# Nanobody swaps against ribonuclease P protein component 3

The target is ribonuclease P protein component 3 from Candidatus Bathyarchaeota archaeon: MKRLFVDLHLCPPMNQIEKVRSLVEKSAELGYNAVGLTLPIKMKKENIDIIRKICEDLGLDFVTRIDLAPKRAKELLNILKRIRRKFEVIAVQCNTKEVAIQAAKDRRVDLLLFSLNNPKRHFFSASEASLASEKNSALEINLAPLLYLGGAARIRLMKILRRDVLIARKFGVPIVLSSGCDSPHLLRKPEDYAFLAYLIGLDPYVARESLSSNPMEIIKRNRKKLSPNYVCPGVYIVKRGEDC

The starting nanobody, numbered sequentially along its chain: QVQLQESGGGLVQPGGSLRLSCAASGFTVSDRATGWFRQAPGKEREFVAASRAETDITNYADSVKGRFTISTDNAKNTVYLQMNSLNSGDTAVYYCAARKGPGFVSAVLEAYAYWGQGTQVTVSS

This is the structural model for those sequences.
Amino acid sequence: MKRLFVDLHLCPPMNQIEKVRSLVEKSAELGYNAVGLTLPIKMKKENIDIIRKICEDLGLDFVTRIDLAPKRAKELLNILKRIRRKFEVIAVQCNTKEVAIQAAKDRRVDLLLFSLNNPKRHFFSASEASLASEKNSALEINLAPLLYLGGAARIRLMKILRRDVLIARKFGVPIVLSSGCDSPHLLRKPEDYAFLAYLIGLDPYVARESLSSNPMEIIKRNRKKLSPNYVCPGVYIVKRGEDC
Amino acid sequence: QVQLQESGGGLVQPGGSLRLSCAASGFTVSDRATGWFRQAPGKEREFVAASRAETDITNYADSVKGRFTISTDNAKNTVYLQMNSLNSGDTAVYYCAARKGPGFVSAVLEAYAYWGQGTQVTVSS
């Protein structure tokens, strides 16, 4: 059985098709089988179809993703009610404690992201880990910052990530490793990202899970739940049941 | 309450096969990740295989890949481990494990909240 590698967090400017093409071409060259691109909440179907065709021609499975950054738990709940069936992967940037708690316990949230540039706003703790370990969400770690930061900033980042890895391990929280980048020269082969993961405390098995089976599980479960009603971001069939 | 009961262990010659069963109660095996771990005397408990029926995701330890197959039977609410081409390194107590909720397939011991009592597998000539 061939192992499939996934990068769920490519962040090109979606209105610049040349940059989108360049990034997905590099991902395919580096050995990824599926890529997630962060989409705006509304995007024309024809532009999505162009991106899908580019990915298909490269042998890549294109995964639709949205990043949410609500300020309040109620805002998160309202957004999820409207858009959860419009994207295959939903990530939440947890910029407040109440959002972190709500996102970690919410079955509709796939990926939890935390601020890496300010420890006072980094809300991944035992509370969030306990909730995530019992629900559907994973901690997403973007690896591109380890490549472009230097000096004291890079050391502070590594300390934060090592702490997060320890907490995630203690509570059995799934980890997803993603590039989180907008340019091809920050992309790395899966094995190179696995080495970065080792430096922040992930065992080789966890690193492999985080680059392959963990993101694949998110893709497969959500596609199964969405398949009767899903057409593309912003378009779905209303006549099916509410929630999968 | 969640309970897991292993069966199917025993004595087998090198190159032989065994099928372990894990009967689950208190949850539906398709609703969460389940797996197998093993522990040889004097060694740490180690990952063998895990799966999630809902997603068809499976994961295997490198030492058993190609020889062992994890599967589920939803009608019997049972998880199986088919073990082929057994060698002396496979001798251990085998434990069935399940996550507390609808989590991911994982090789990490701490991901699993519920454990069976274990079944002994002995491979000897």

Every structure and outcome here is a computed prediction, with no laboratory measurement behind it.

## CDR1

The first mutant is Thr34Met, at a position with no steady target contact. Applied to this binder, the swap yields predicted binding about equal to the starting design's. Methionine also stays clear of the target, which probably explains the indifference. The starting design remains the baseline.

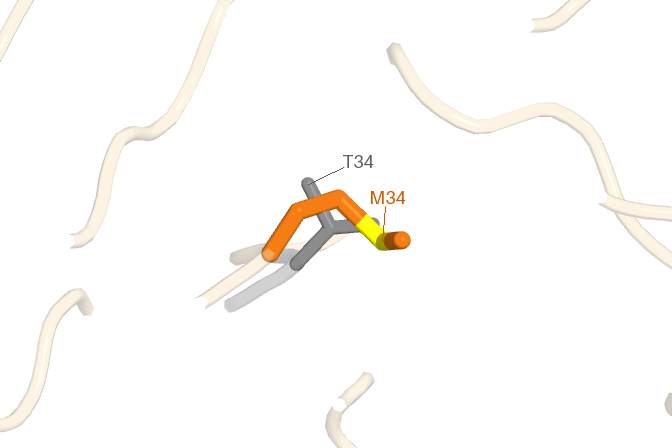
Thr34Met, with the old side chain gray and the new one orange; target residues, blue in these close-ups, are too distant to appear. Throughout, dashed lines are the polar contacts of just the one model drawn; the text follows the consensus of the predictions, so the two can differ.

## CDR3 near target Glu209 and Lys170

Ala107Ser changes a residue whose backbone hydrogen-bonds to target Glu209. Predicted binding goes up sharply. Serine keeps that bond and adds another through its side chain, a small hydroxyl likely being a good fit for the carboxylate. Elsewhere, binder Thr55, Asn59 and Asp62 gain hydrogen bonds to target Glu217, Ser213 and Tyr205 respectively, while Val105 loses its backbone bond to Glu217. This mutant becomes the baseline.

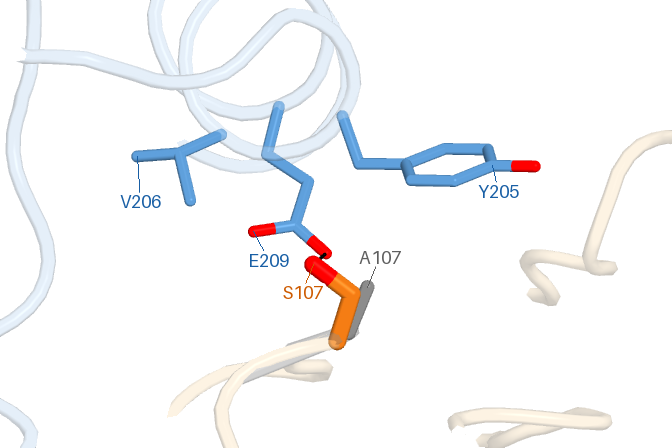
Ala107Ser with target Tyr205, Val206 and Glu209.

Glu110Ile replaces an acid that rests against target Lys170. After the swap, the binder is expected to show a large loss in affinity. Isoleucine still lies against Lys170, but binder Lys100 loses contact with target Glu134. A negative charge probably suits the neighborhood of target Arg169 and Lys170 better than hydrocarbon does. Glu110 stays.

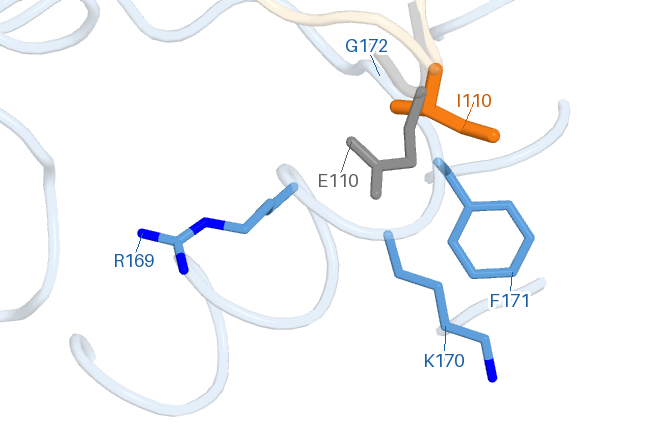
Glu110Ile with target Arg169, Lys170, Phe171 and Gly172.

Ser107Gln lengthens the residue that bonds to target Glu209 through both backbone and side chain. This mutant is predicted to bind far worse than the baseline. It has no reliable placement on the target, so its contacts cannot be read. Glutamine can donate hydrogen bonds, but may be too long for a spot that accepts alanine and serine.

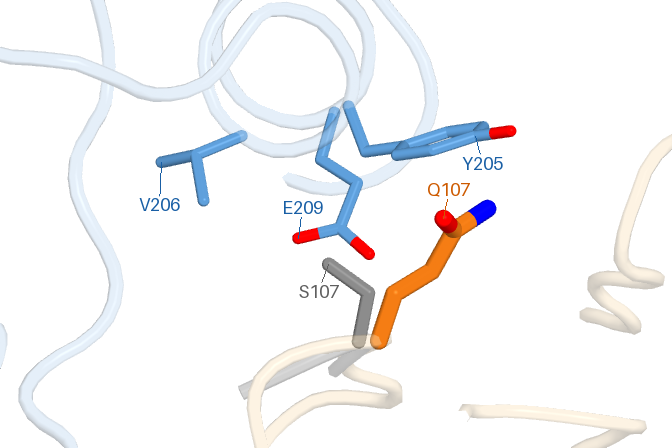
Ser107Gln with target Tyr205, Val206 and Glu209.

Ser107Pro alters the same link to target Glu209. The modelled interface is much poorer than the baseline's, and its geometry is again uncertain. Proline has neither a hydroxyl nor a backbone NH, so it presumably cannot bond to the carboxylate. Ser107 is retained.

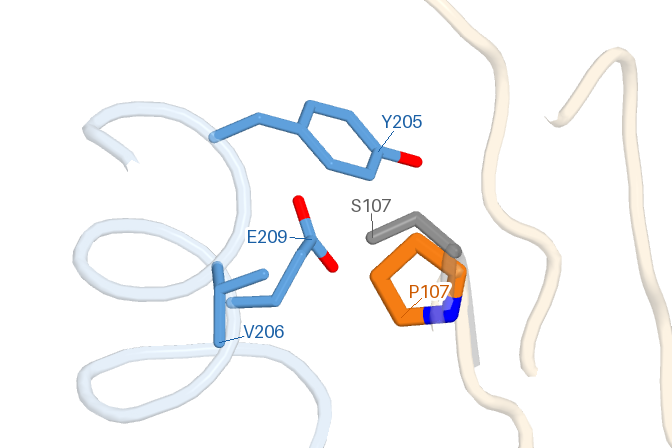
Ser107Pro with target Tyr205, Val206 and Glu209.

## CDR2 and CDR3 around target Glu217

In Asp56Tyr/Phe104Ile, the CDR2 aspartate only grazes target Lys220, whereas the CDR3 phenylalanine nestles among target Asn136, Pro174, Asn214, Glu217 and Ile218. The pair yields a far looser predicted binder, with no dependable docking. Losing the broad aromatic ring is a plausible cause, though the new tyrosine could also be responsible. Neither swap is kept.

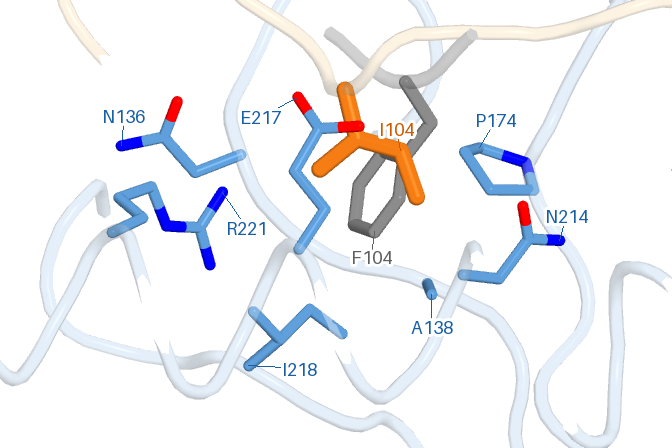
Phe104Ile with target Asn136, Ala138, Pro174, Asn214, Glu217, Ile218 and Arg221.

Arg52Lys/Ser106Asp changes a CDR2 arginine salt-bridged to target Glu217 and a CDR3 serine that brushes target Glu209. Computed binding drops steeply. Lys52 scarcely reaches Glu217, Asp106 puts a negative charge beside Glu209, and binder Thr55 loses its hydrogen bonds to Glu217 and Lys220. Repulsion and the lost bonds may both contribute, and the baseline stands.

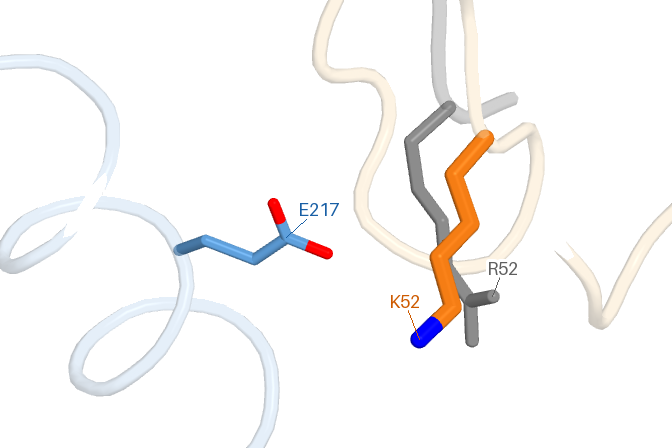
Arg52Lys with target Glu217.

## CDR1 away from the contact surface

Arg32Lys/Thr34Met involves two residues with no lasting hold on the target. After these swaps, the binder is expected to gain affinity. Neither new residue makes steady contact, and binder Arg99 loses a hydrogen bond to the backbone of target Ser133, so the contacts do not explain the gain. Thr34Met alone was neutral in the starting design, but Arg32Lys is untested by itself. Both join the baseline.

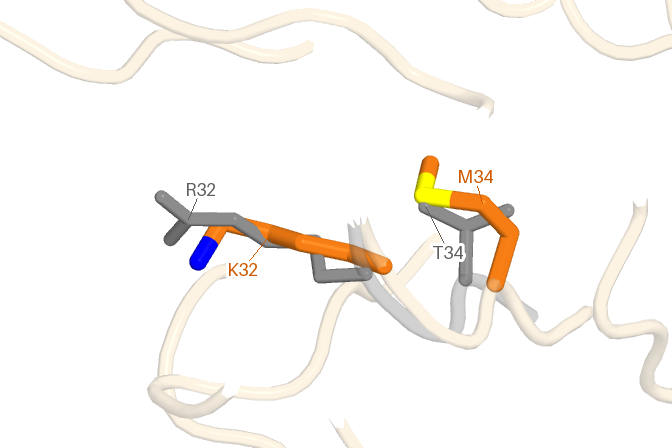
Arg32Lys/Thr34Met, with no target residue near enough to draw.

## CDR3 and CDR2 from target Gly172 to Lys220

Phe104Ser/Val105Ile replaces the ring lying across target Asn136, Pro174, Asn214, Glu217 and Ile218, along with a valine that lightly touches target Glu209 and Asn214. The mutant is predicted to bind much worse. Ser104 keeps only the Glu217 contact, Ile105 settles against target Ser213, and binder Asn59 switches its hydrogen bond from Ser213 to Glu209. Lost aromatic packing is the likeliest reason, although the swaps are not separated. Both are dropped.

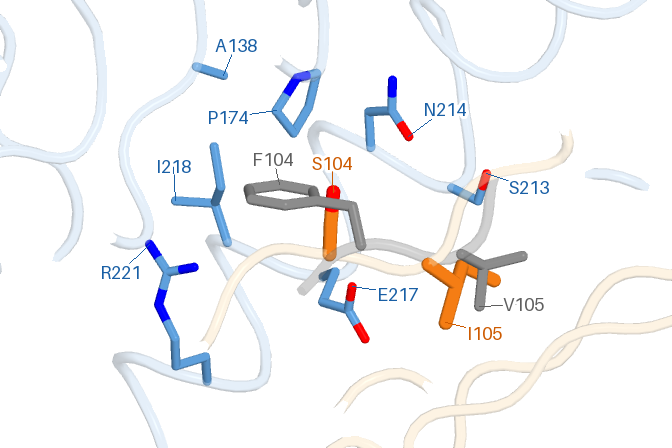
Phe104Ser/Val105Ile with target Ala138, Pro174, Ser213, Asn214, Glu217, Ile218 and Arg221.

Asn59Arg/Ser106Asn changes the CDR2 partner of target Ser213 and the serine at the edge of target Glu209. The predicted interface is far worse than the baseline's. Arg59 forms salt bridges with Glu209 and Glu217 and hydrogen bonds with Ser213 and Asn214, while Asn106 bonds to the backbone of target Gly172. However, binder Arg52 loses its Glu217 salt bridge, and Thr55 its bonds to Glu217 and Lys220. The new contacts may displace more valuable ones, and the pair is set aside.

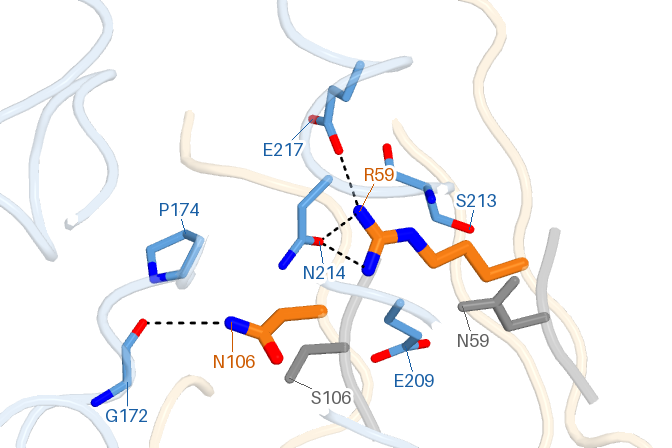
Asn59Arg/Ser106Asn with target Gly172, Pro174, Glu209, Ser213, Asn214 and Glu217.

Ile57Pro/Ser106Gly replaces a CDR2 isoleucine lying along target Ser213, Met216, Glu217 and Lys220, plus the serine skimming Glu209. Together the swaps yield a much looser predicted binder that finds no convincing position. Proline may sacrifice packing and distort CDR2, while glycine may make CDR3 too flexible. The baseline is unchanged.

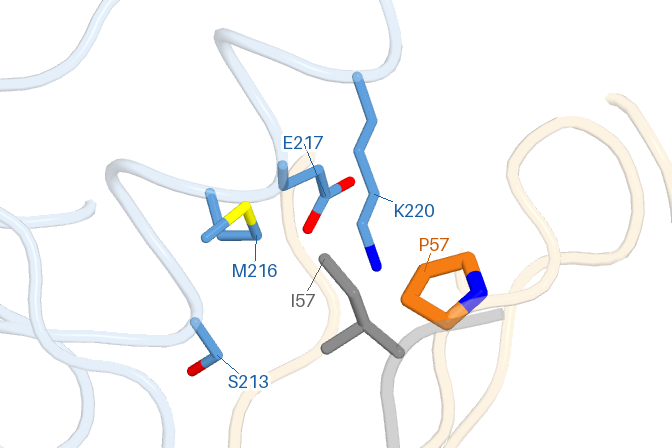
Ile57Pro with target Ser213, Met216, Glu217 and Lys220.

Arg99Leu swaps a CDR3 residue that hydrogen-bonds to the backbone of target Gly172. Modelled binding goes down. Leucine makes no steady contact, and its side chain cannot donate a hydrogen bond. New packing by binder Pro102, Glu110 and Ala111 apparently fails to compensate, so Arg99 stays.

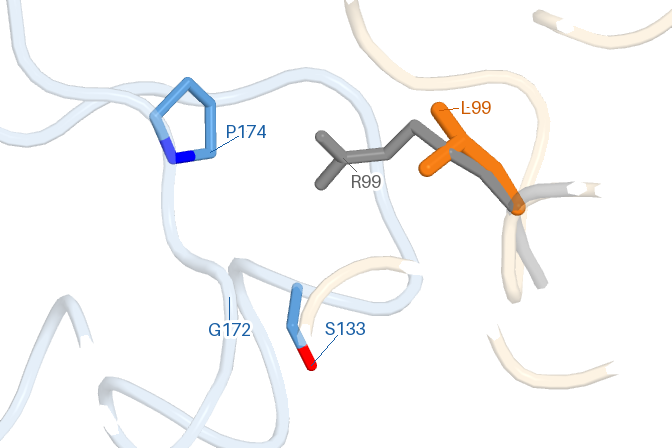
Arg99Leu with target Ser133, Gly172 and Pro174.

Ile57Glu/Val105Lys introduces charges at the isoleucine covering target Ser213, Met216, Glu217 and Lys220 and at the valine grazing Glu209 and Asn214. A large loss in affinity is expected, and no trustworthy complex emerges. Glutamate would trade hydrophobic packing for a like charge near Glu217, though Lys105 may share the blame. Neither swap is carried forward.

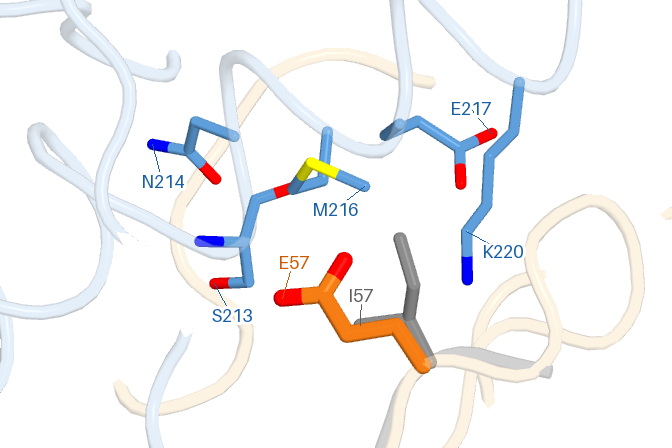
Ile57Glu, with the mutant laid onto the earlier design's pose, beside target Ser213, Asn214, Met216, Glu217 and Lys220.

Asn59Tyr/Ser106Ala changes the asparagine bonded to target Ser213 and the serine just touching Glu209. This mutant is predicted to bind far worse, with its placement unresolved. Tyrosine, like arginine, may be too large at position 59, but both come paired with a Ser106 swap, so the cause remains open. The baseline holds.

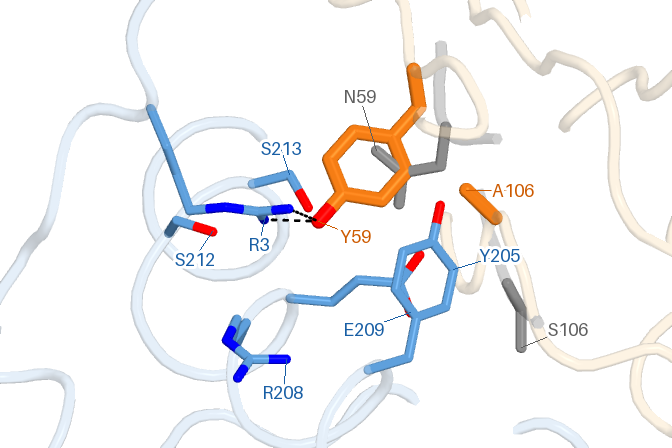
Asn59Tyr/Ser106Ala with target Arg3, Tyr205, Arg208, Glu209, Ser212 and Ser213.

Arg52Ser shortens the residue that leans on target Glu217 and forms a salt bridge with it. The predicted interface is better than the baseline's. Serine hydrogen-bonds to Glu217, binder Phe104 gains a backbone bond to the same residue, and binder Glu54 packs against target Arg221. Against this, Glu54 sits near the like charge of Glu217, and Asn59 loses its Ser213 bond. A short donor may let both loops settle around Glu217, which the earlier Lys52 hardly touched. The swap is kept.

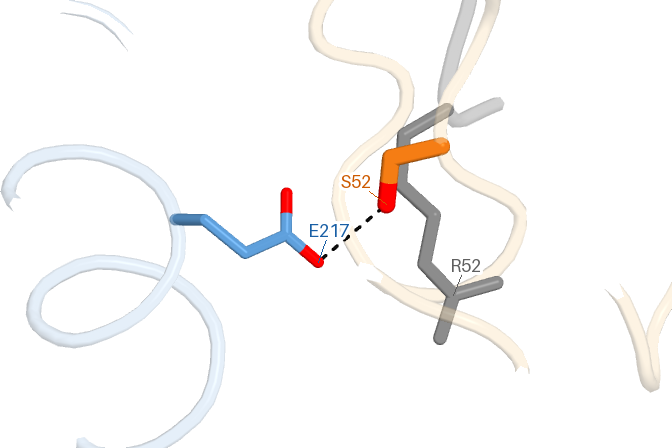
Arg52Ser with target Glu217.

## The whole interface

The best design carries Arg32Lys/Thr34Met/Arg52Ser/Ala107Ser. It is predicted to bind far better than the starting nanobody, with a confidently modelled interface.

Its sequence: QVQLQESGGGLVQPGGSLRLSCAASGFTVSDKAMGWFRQAPGKEREFVAASSAETDITNYADSVKGRFTISTDNAKNTVYLQMNSLNSGDTAVYYCAARKGPGFVSSVLEAYAYWGQGTQVTVSS

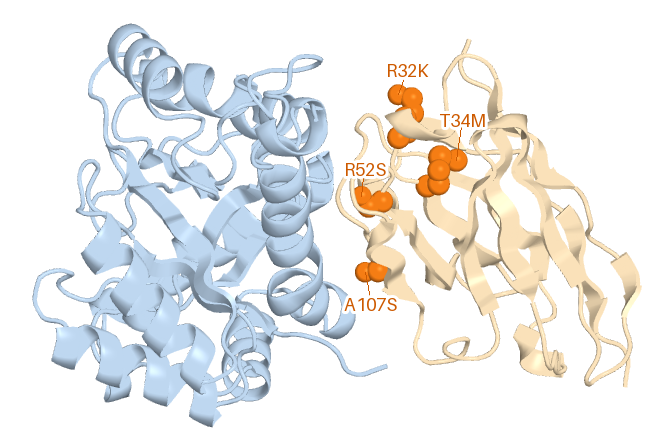
The final complex, with the target pale blue, the binder pale orange and the side chains that differ from the start as orange spheres.

The predictions favor small hydroxyl side chains facing the target's helical glutamates: binder Ser107 at Glu209, and Ser52 and Thr55 at Glu217. They also favor a hydrogen-bond donor, Arg99, at the backbone of target Gly172, and an acid, Glu110, near target Arg169 and Lys170.

The main hydrophobic contacts appear to need an aromatic ring at binder position 104, against target Pro174 and Ile218, and an aliphatic side chain at 57, against target Met216, though both were changed only in double mutants. At the edges, binder Glu54 and Asp62 form salt bridges with target Lys225 and Arg208 respectively.

The predictions argue against glutamine or proline at 107 and against the hydrophobic swaps at 99 and 110. More tentatively, they disfavor bulky residues at 59, replacing Ser106, and adding salt bridges at the cost of the bonds Thr55 makes to the target.